# Side-chain replacements in a minibinder against a Streptomyces XRE regulator

The target is an XRE family transcriptional regulator from Streptomyces, or possibly one domain of it.

Target sequence: MTLMAAQDRSATERSQLRDLVRDRKDVLGLSYDRLAARCVDPETGVQTVKSSWLHRLATGMAVQIPDFPMLRGLAAGLDVPLGRVQDAASAEFFGMDVVWAASGEARALVKSAETLTPTQREQLQKLLESFTRQE

The site combines a largely hydrophobic patch around target F68, F94 and M96, the polar pair Q86 and D87, and a helix bearing L124, L127 and F131.

Starting binder, 76 residues: NKKKEKEEYKKLFEELFENLKNFLGGKSELFEEAFEEFKKIIFKAIDEGDSFEKLQKLFSKHGAKLLMAARKEQEK

A model of the two together, with the target as the first chain:
């Protein structure tokens, strides 16, 4: 299965976490090294995000999809609520544009998204094509 | 060869599911059951030959539900 963005409708949706990181880094006036040092998961006390990961994200390079401890570390380092990081990352990495009303009721149109790297997507597409061949 | 290629396909989807599960961070038995049901839905759709577009929509729809469930779990 290949997960893809439903459409190329918004660069901001494709880059929501990237933009959040760049904006917060600028506001905080920090280097990537100093920002990474702040990315400490408050539940474990462990730094969960490295400077190289932040730099690759901020410059649009391929990065490993973050796990939940990394999301907690990002929220701490960026000094924003965890939910804001979750929303931005879910939109960027999985294309899940969850626009539920503030009341918590589901009023959102859930958008499809790409959750694979370009390389993983290409490999999956080649595999799917081989299944459709008549042999 | 086709059976081998299907196994590689399943490995790619398992990796995708593990990435999503680790991203979501849910740990409750209810979350685990919902996540396994999600995997079954996707694999069944693949076996039934559903279109790529439909698979993407199913993944995003159920992924968003899982995100909300995991987030609700973590409010406690």
């Amino acid at each position: 299965m290949t997960l893809m963005a439903a459409q190329d409708r918004s660069a901001t949706e494709r880059s929501q976490l990237r933009d959040l990181v760049r904006d917060r880094k600028d506001v905080l006036g920090l280097s990537y090294d100093r920002l990474a040092a702040r990315c400490v998961d408050p539940e474990t006390g462990v730094q969960t995000v490295k400077s190289s990961w932040l730099h690759r994200l901020a410059t649009g390079m391929a990065v490993q999809i973050p796990d939940f401890p990394m999301l907690r570390g990002l929220a701490a380092g960026l000094d924003v609520p965890l939910g804001r990081v979750q929303d931005a990352a879910s939109a960027e990495f999985f294309g899940m544009d969850v626009v539920w009303a503030a009341s918590g009721e589901a009023r959102a149109l859930v958008k499809s998204a790409e959750t694979l790297t370009p390389t993983q997507r290409e490999q999956l597409q080649k595999l799917l094509e081989s299944f459709t061949r008549q042999e | 060869n086709k059976k081998k290629e299907k196994e590689e396909y399943k490995k790619l989807f398992e990796e995708l599911f593990e990435n999503l599960k680790n991203f979501l961070g849910g740990k409750s038995e209810l979350f685990e059951e919902a996540f396994e049901e999600f995997k079954k839905i996707i694999f069944k759709a693949i076996d039934e030959g559903d279109s790529f577009e439909k698979l993407q929509k199913l993944f995003s729809k159920h992924g968003a539900k899982l995100l909300m469930a995991a987030r609700k779990e973590q409010e406690k």

The binder initially leans mostly on helix 1, with some help from helix 3. All structures here are modelled, and all effects on binding are predicted from them rather than measured. Each mutant is made from, and compared with, the best design so far, called the reference. Residues belong to the binder unless marked as the target's.

## K to Q at position 6, F to E at 13, L to M at 24

This mutant ranks lower than the starting design. F13 lies against target L124, whereas glutamate finds no partner, and L12 also leaves that leucine as the binder shifts. Trading a ring for a charge plausibly costs more than the other replacements, which touch the target lightly or not at all.

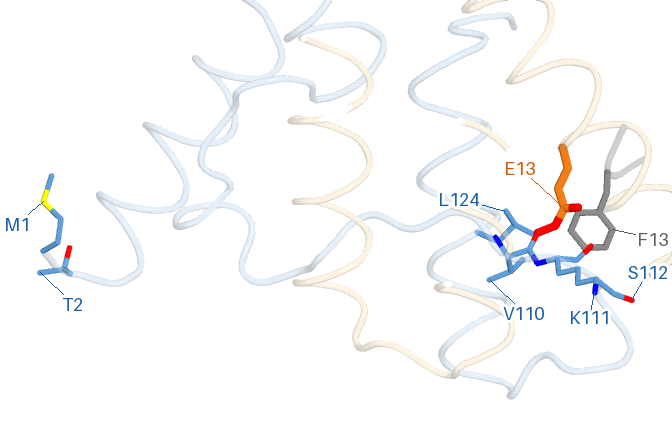
F to E at position 13, with the old side chain gray, the new one orange, and target residues, including V110 and L124, blue. Throughout, dashed lines are the polar contacts of just the one model drawn; some don't hold up in repeat predictions, and the text doesn't count them.

## L to A at position 20, L to M at 24, F to I at 59

The combination is predicted to be strongly deleterious. No reliable complex emerges, so the new contacts are unknown. L20 rests on target F94 and F59 grazes it, so shrinking both may leave that ring poorly covered.

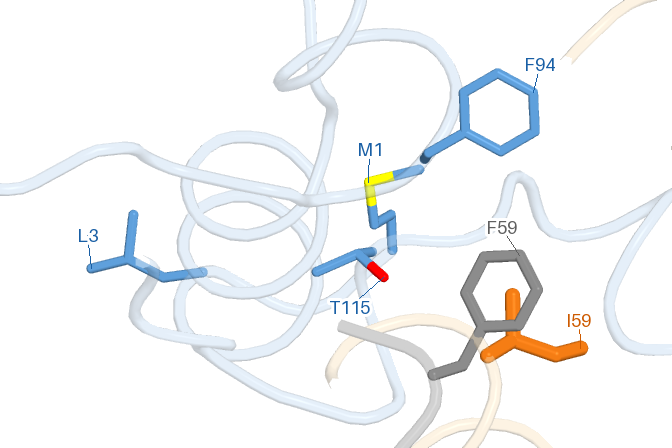
F to I at position 59, near target L3, F94 and T115.

## Q to I at position 56

This replacement is computed to be unfavorable. Neither side chain holds a steady target contact, leaving no direct explanation, although the binder moves and L12 loses target L124.

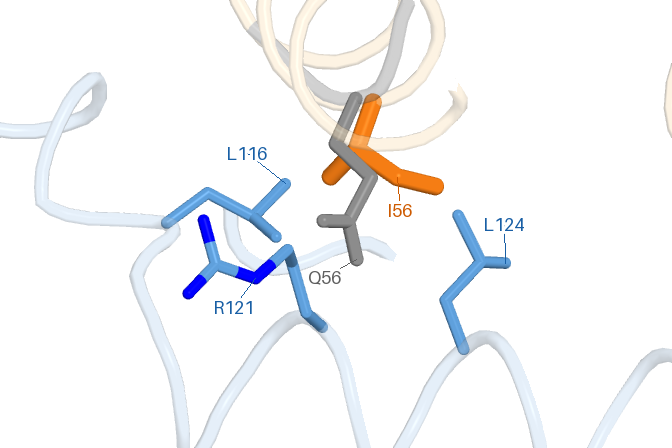
Q to I at position 56, with the old binder overlaid on the new pose, near target L116, R121 and L124.

## M to K at position 68

Lysine here ranks lower. Methionine on helix 3 brushes target V98, while lysine has no lasting partner in the shifted complex. So faint a contact explains little.

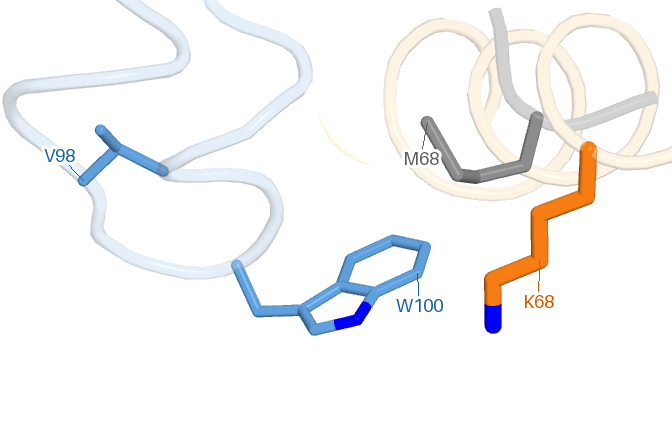
M to K at position 68, beside target V98 and W100.

## E to I at position 5, K to S at 6, G to A at 25

Together these are predicted to be deleterious. A25 sits more fully against target F68 and L16 reaches target F94, but position 5 loses target L127, and position 6 stays unengaged. The mixed changes single out no cause.

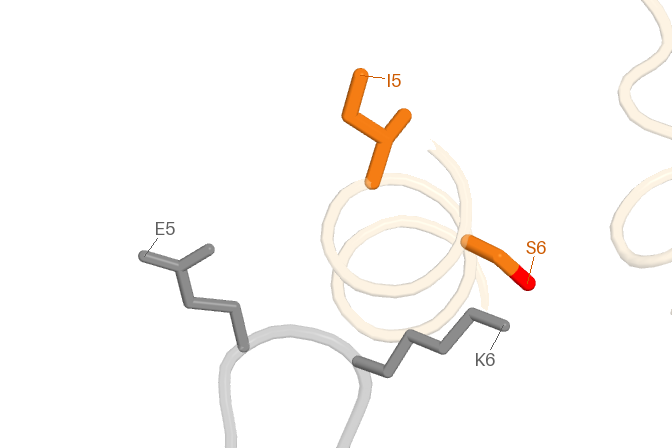
E to I at position 5 and K to S at 6, with the old binder overlaid on the new pose and no target residue close enough to draw.

## E to D at position 15, L to V at 16, R to I at 71

This mutant ranks far lower, and its placement on the target is uncertain. In the reference, E15 and L16 lack steady contacts, while R71 hydrogen-bonds to target Q86 and forms a salt bridge with target D87. Isoleucine can do neither, making it the likeliest cause.

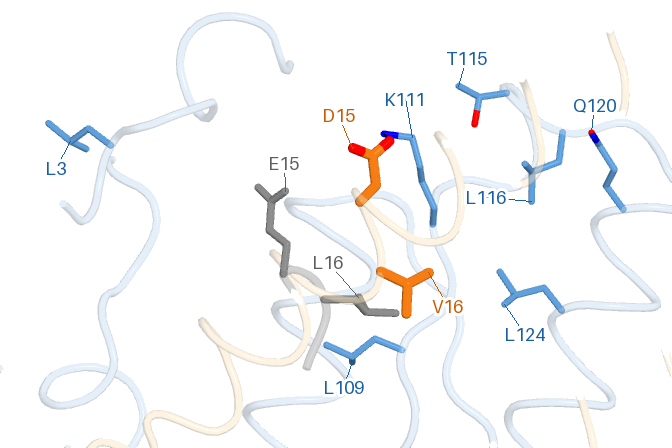
L to V at position 16 and E to D at 15, near target L3, L116 and L124.

## F to Y at position 13, L to M at 55, Q to I at 56

The computed effect is unfavorable. I56 meets target L124, but positions 12 and 13 let go of it, and M55 stays off the interface. Contacts gained elsewhere with target F94, V98 and W100 apparently do not compensate.

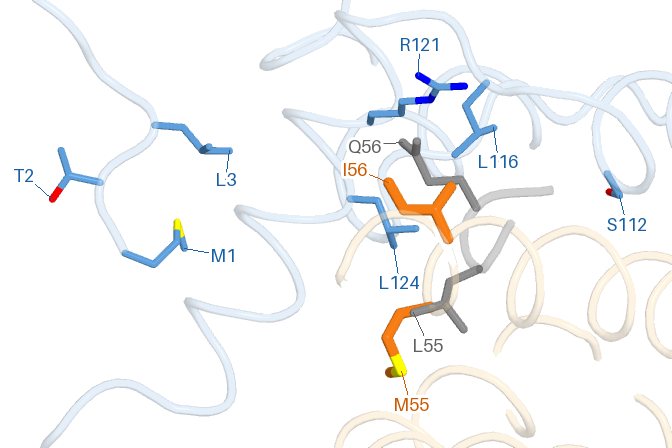
Q to I at position 56 and L to M at 55, near target L116, R121 and L124.

## L to F at position 20

Phenylalanine is predicted to be strongly beneficial, and this mutant replaces the starting design as the reference. Where leucine reaches only target F94, the ring spans target F94 and M96, probably because a broad aromatic face fits well against another ring and a flexible methionine. The binder also resettles: L16 joins target F94, and S60 contacts target M96 and hydrogen-bonds to the backbone of target G95, while F23 releases target P66.

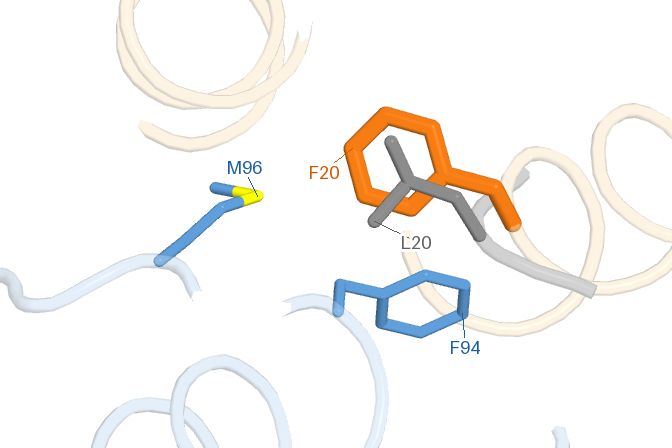
L to F at position 20, with target F94 and M96.

## F to L at position 20, D to E at 47, Q to K at 56

These rank far lower than the new reference. Leucine still reaches target F94 and M96, though presumably less snugly. Position 56 trades a hydrogen bond to the backbone of target F94 for contact with target M4, and position 47 remains unengaged. Losing either the ring or the bond could matter.

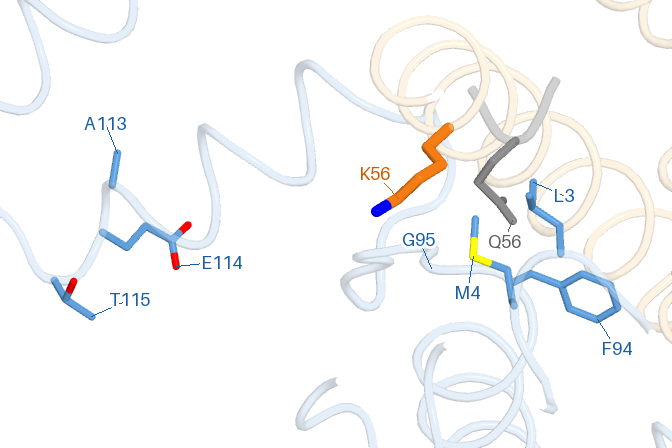
Q to K at position 56, near target M4, F94 and G95.

## Y to N at position 9, F to L at 20, I to V at 46

This set is computed to be strongly unfavorable. Y9 has no steady contact in the current reference, nor do N9, I46 or V46. Position 20 loses target M96, again suggesting that its ring matters.

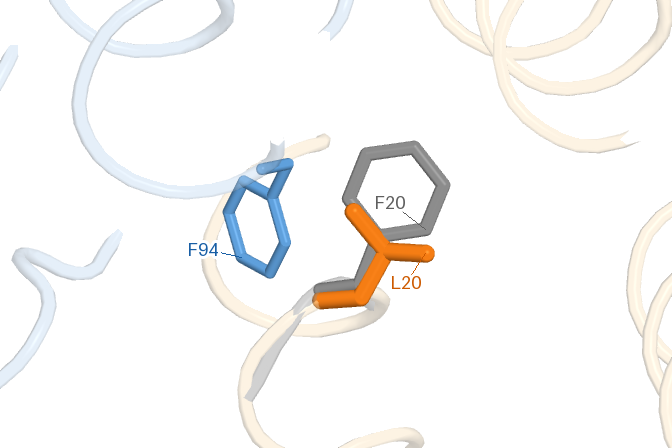
F to L at position 20, with the old binder overlaid on the new pose, beside target F94.

## Y to F at position 9, F to I at 23, S to I at 60

The prediction is strongly deleterious, with no dependable bound arrangement. F23 normally nestles among target L71, A89, S90 and F94, a pocket that the smaller, branched isoleucine may fill poorly. I60 also lacks the hydroxyl with which serine can bond to the backbone of target G95.

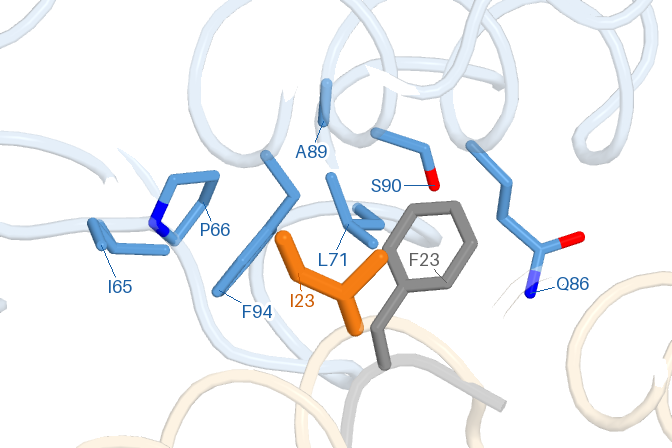
F to I at position 23, among target L71, A89, S90 and F94.

## K to I at position 61, K to I at 65, Q to H at 74

This mutant ranks higher and becomes the reference. Neither lysine engages the target steadily, but I61 meets target L124 and binder I65 covers target L127 and F131, the last also reached by A69. H74 keeps glutamine's contact with target F68. The gain likely comes from matching two hydrophobic helix faces, though no replacement is tested alone.

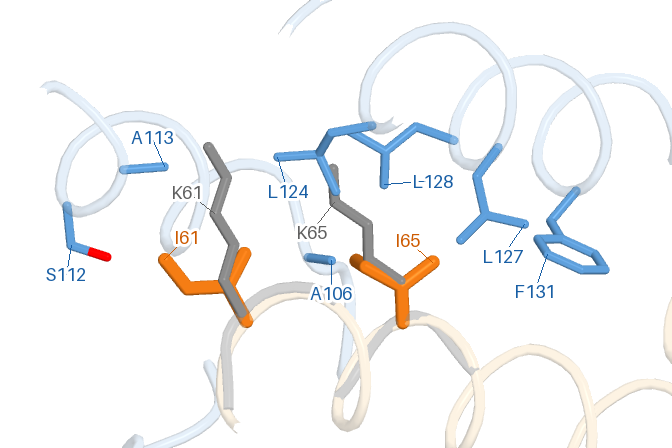
K to I at positions 61 and 65, with the old binder overlaid on the new pose, near target L124, L127 and F131.

## G to A at position 26, H to G at 62, M to Q at 68

The trio is predicted to be beneficial and is carried forward. Q68 keeps methionine's contact with target W100 but drops target E105. Position 62 only skims the target before and after, and position 26 stays clear. As the binder shifts, D50 hydrogen-bonds to target Q120 and L58 settles against target Q120 and L124. Removing histidine's bulk may let the helices approach, but the credit belongs to the group.

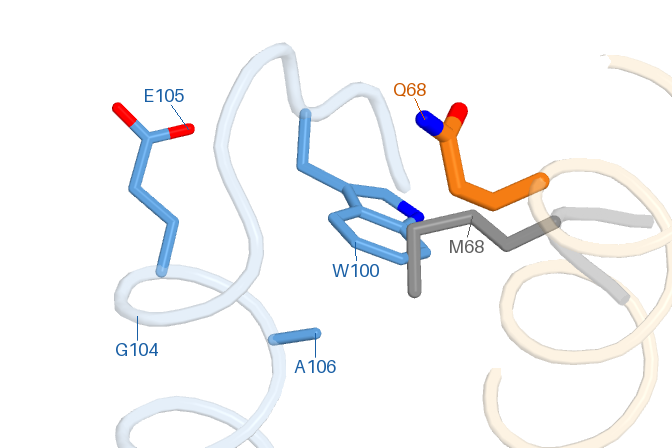
M to Q at position 68, near target W100 and E105.

## N to A at position 19, A to L at 34, K to E at 57

The net effect is predicted to be neutral, so the reference stays. L34 extends from target F131 to L127 and S130, and E57 hydrogen-bonds to target T115, while A19 loosens contact with target I65 and F94. These changes could cancel, or each be minor.

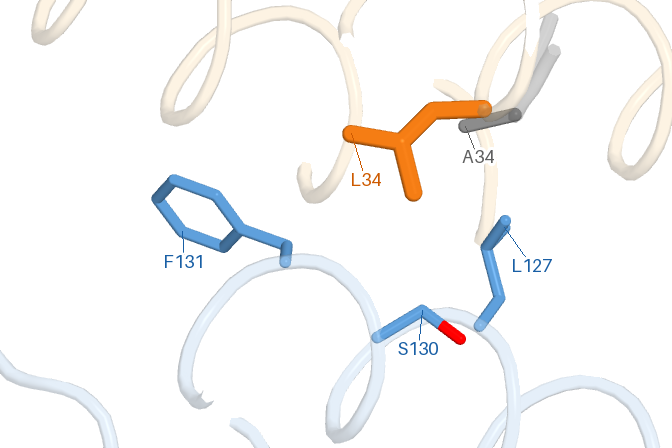
A to L at position 34, facing target L127, S130 and F131.

## A to L at position 34

Alone, this replacement also ranks level with the reference. Leucine again adds target L127 and S130, but L30 and L66 lose target F131 as Q68 and K72 gain it. Packing seems redistributed rather than improved.

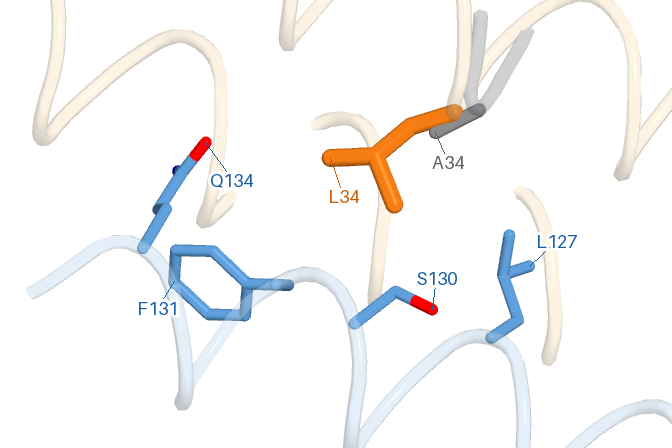
A to L at position 34, with target L127, S130, F131 and Q134.

## L to K at position 30, A to L at 34, A to S at 45

The ranking is essentially unchanged. Position 30 exchanges target F131 for contact and a backbone hydrogen bond with target Q134, L34 behaves as before, and position 45 still only grazes target Q120. This edge of the interface appears tolerant.

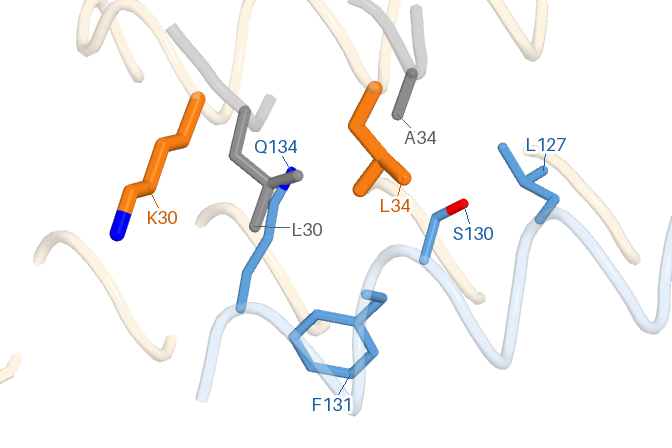
A to L at position 34 and L to K at 30, near target L127, F131 and Q134.

## K to E at position 57

Reversing this charge is predicted to be neutral. A glancing contact with target T115 becomes a hydrogen bond, which perhaps only repays the cost of displacing water.

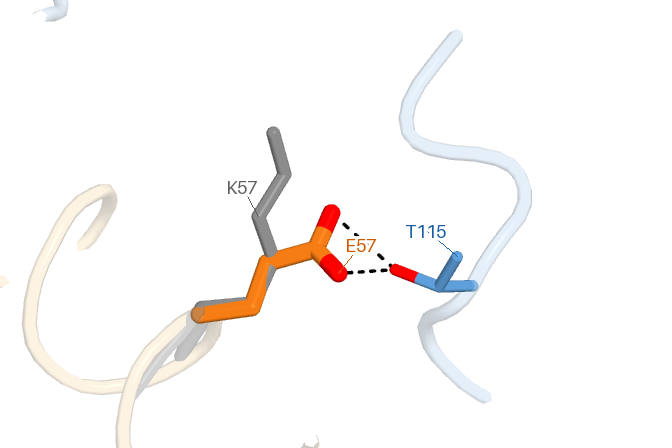
K to E at position 57, beside target T115.

## L to V at position 16, F to V at 31, L to Q at 67

This mutant ranks about the same and is not kept. V16 retains target F94 and adds target L3, position 31 remains marginal at target F131, and Q67 keeps target M96 while losing target Q86. The tolerance of valine here fits the earlier suspicion about losing R71, although the background differs.

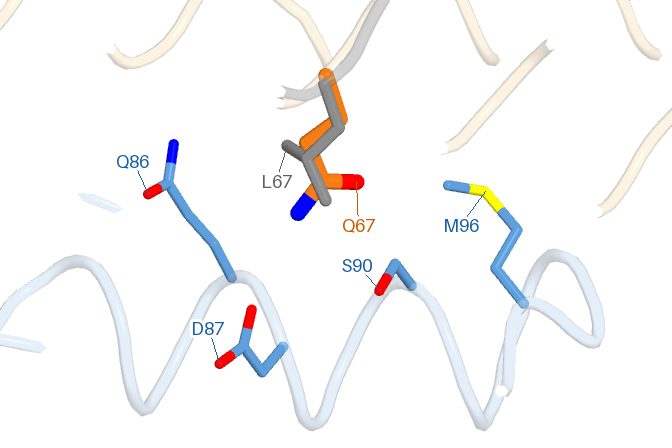
L to Q at position 67, near target Q86, D87, S90 and M96.

## The overall best design and what the target wants

The best design ranks far higher than the start. It carries L to F at position 20, G to A at 26, K to I at 61 and 65, H to G at 62, M to Q at 68, and Q to H at 74.

Final sequence: NKKKEKEEYKKLFEELFENFKNFLGAKSELFEEAFEEFKKIIFKAIDEGDSFEKLQKLFSIGGAILLQAARKEHEK

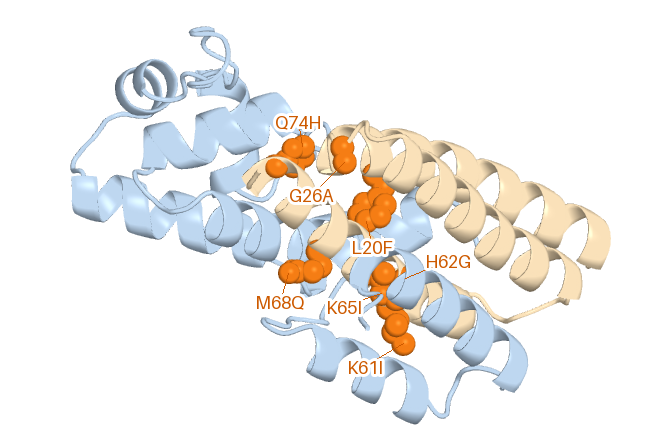
The whole final complex, with the target pale blue, the binder pale orange, and side chains that differ from the start as orange spheres.

The predictions favor enclosing target F94 with large hydrophobic side chains. Phenylalanine at binder position 20 has the clearest support, while the evidence for F23 and F59 comes from combined replacements. They also favor a nonpolar face on helix 3, including L58, I61, I65 and A69, against the target helix bearing L124, L127 and F131.

Polar residues look most useful where they have specific partners: R71 with target Q86 and D87, and Q56 and S60 with the target backbone, at F94 and D97 in the final model. Extra contacts from positions 34 and 57 bring no predicted gain. The predictions argue against shrinking the rings around target F94, or swapping those polar anchors for isoleucine.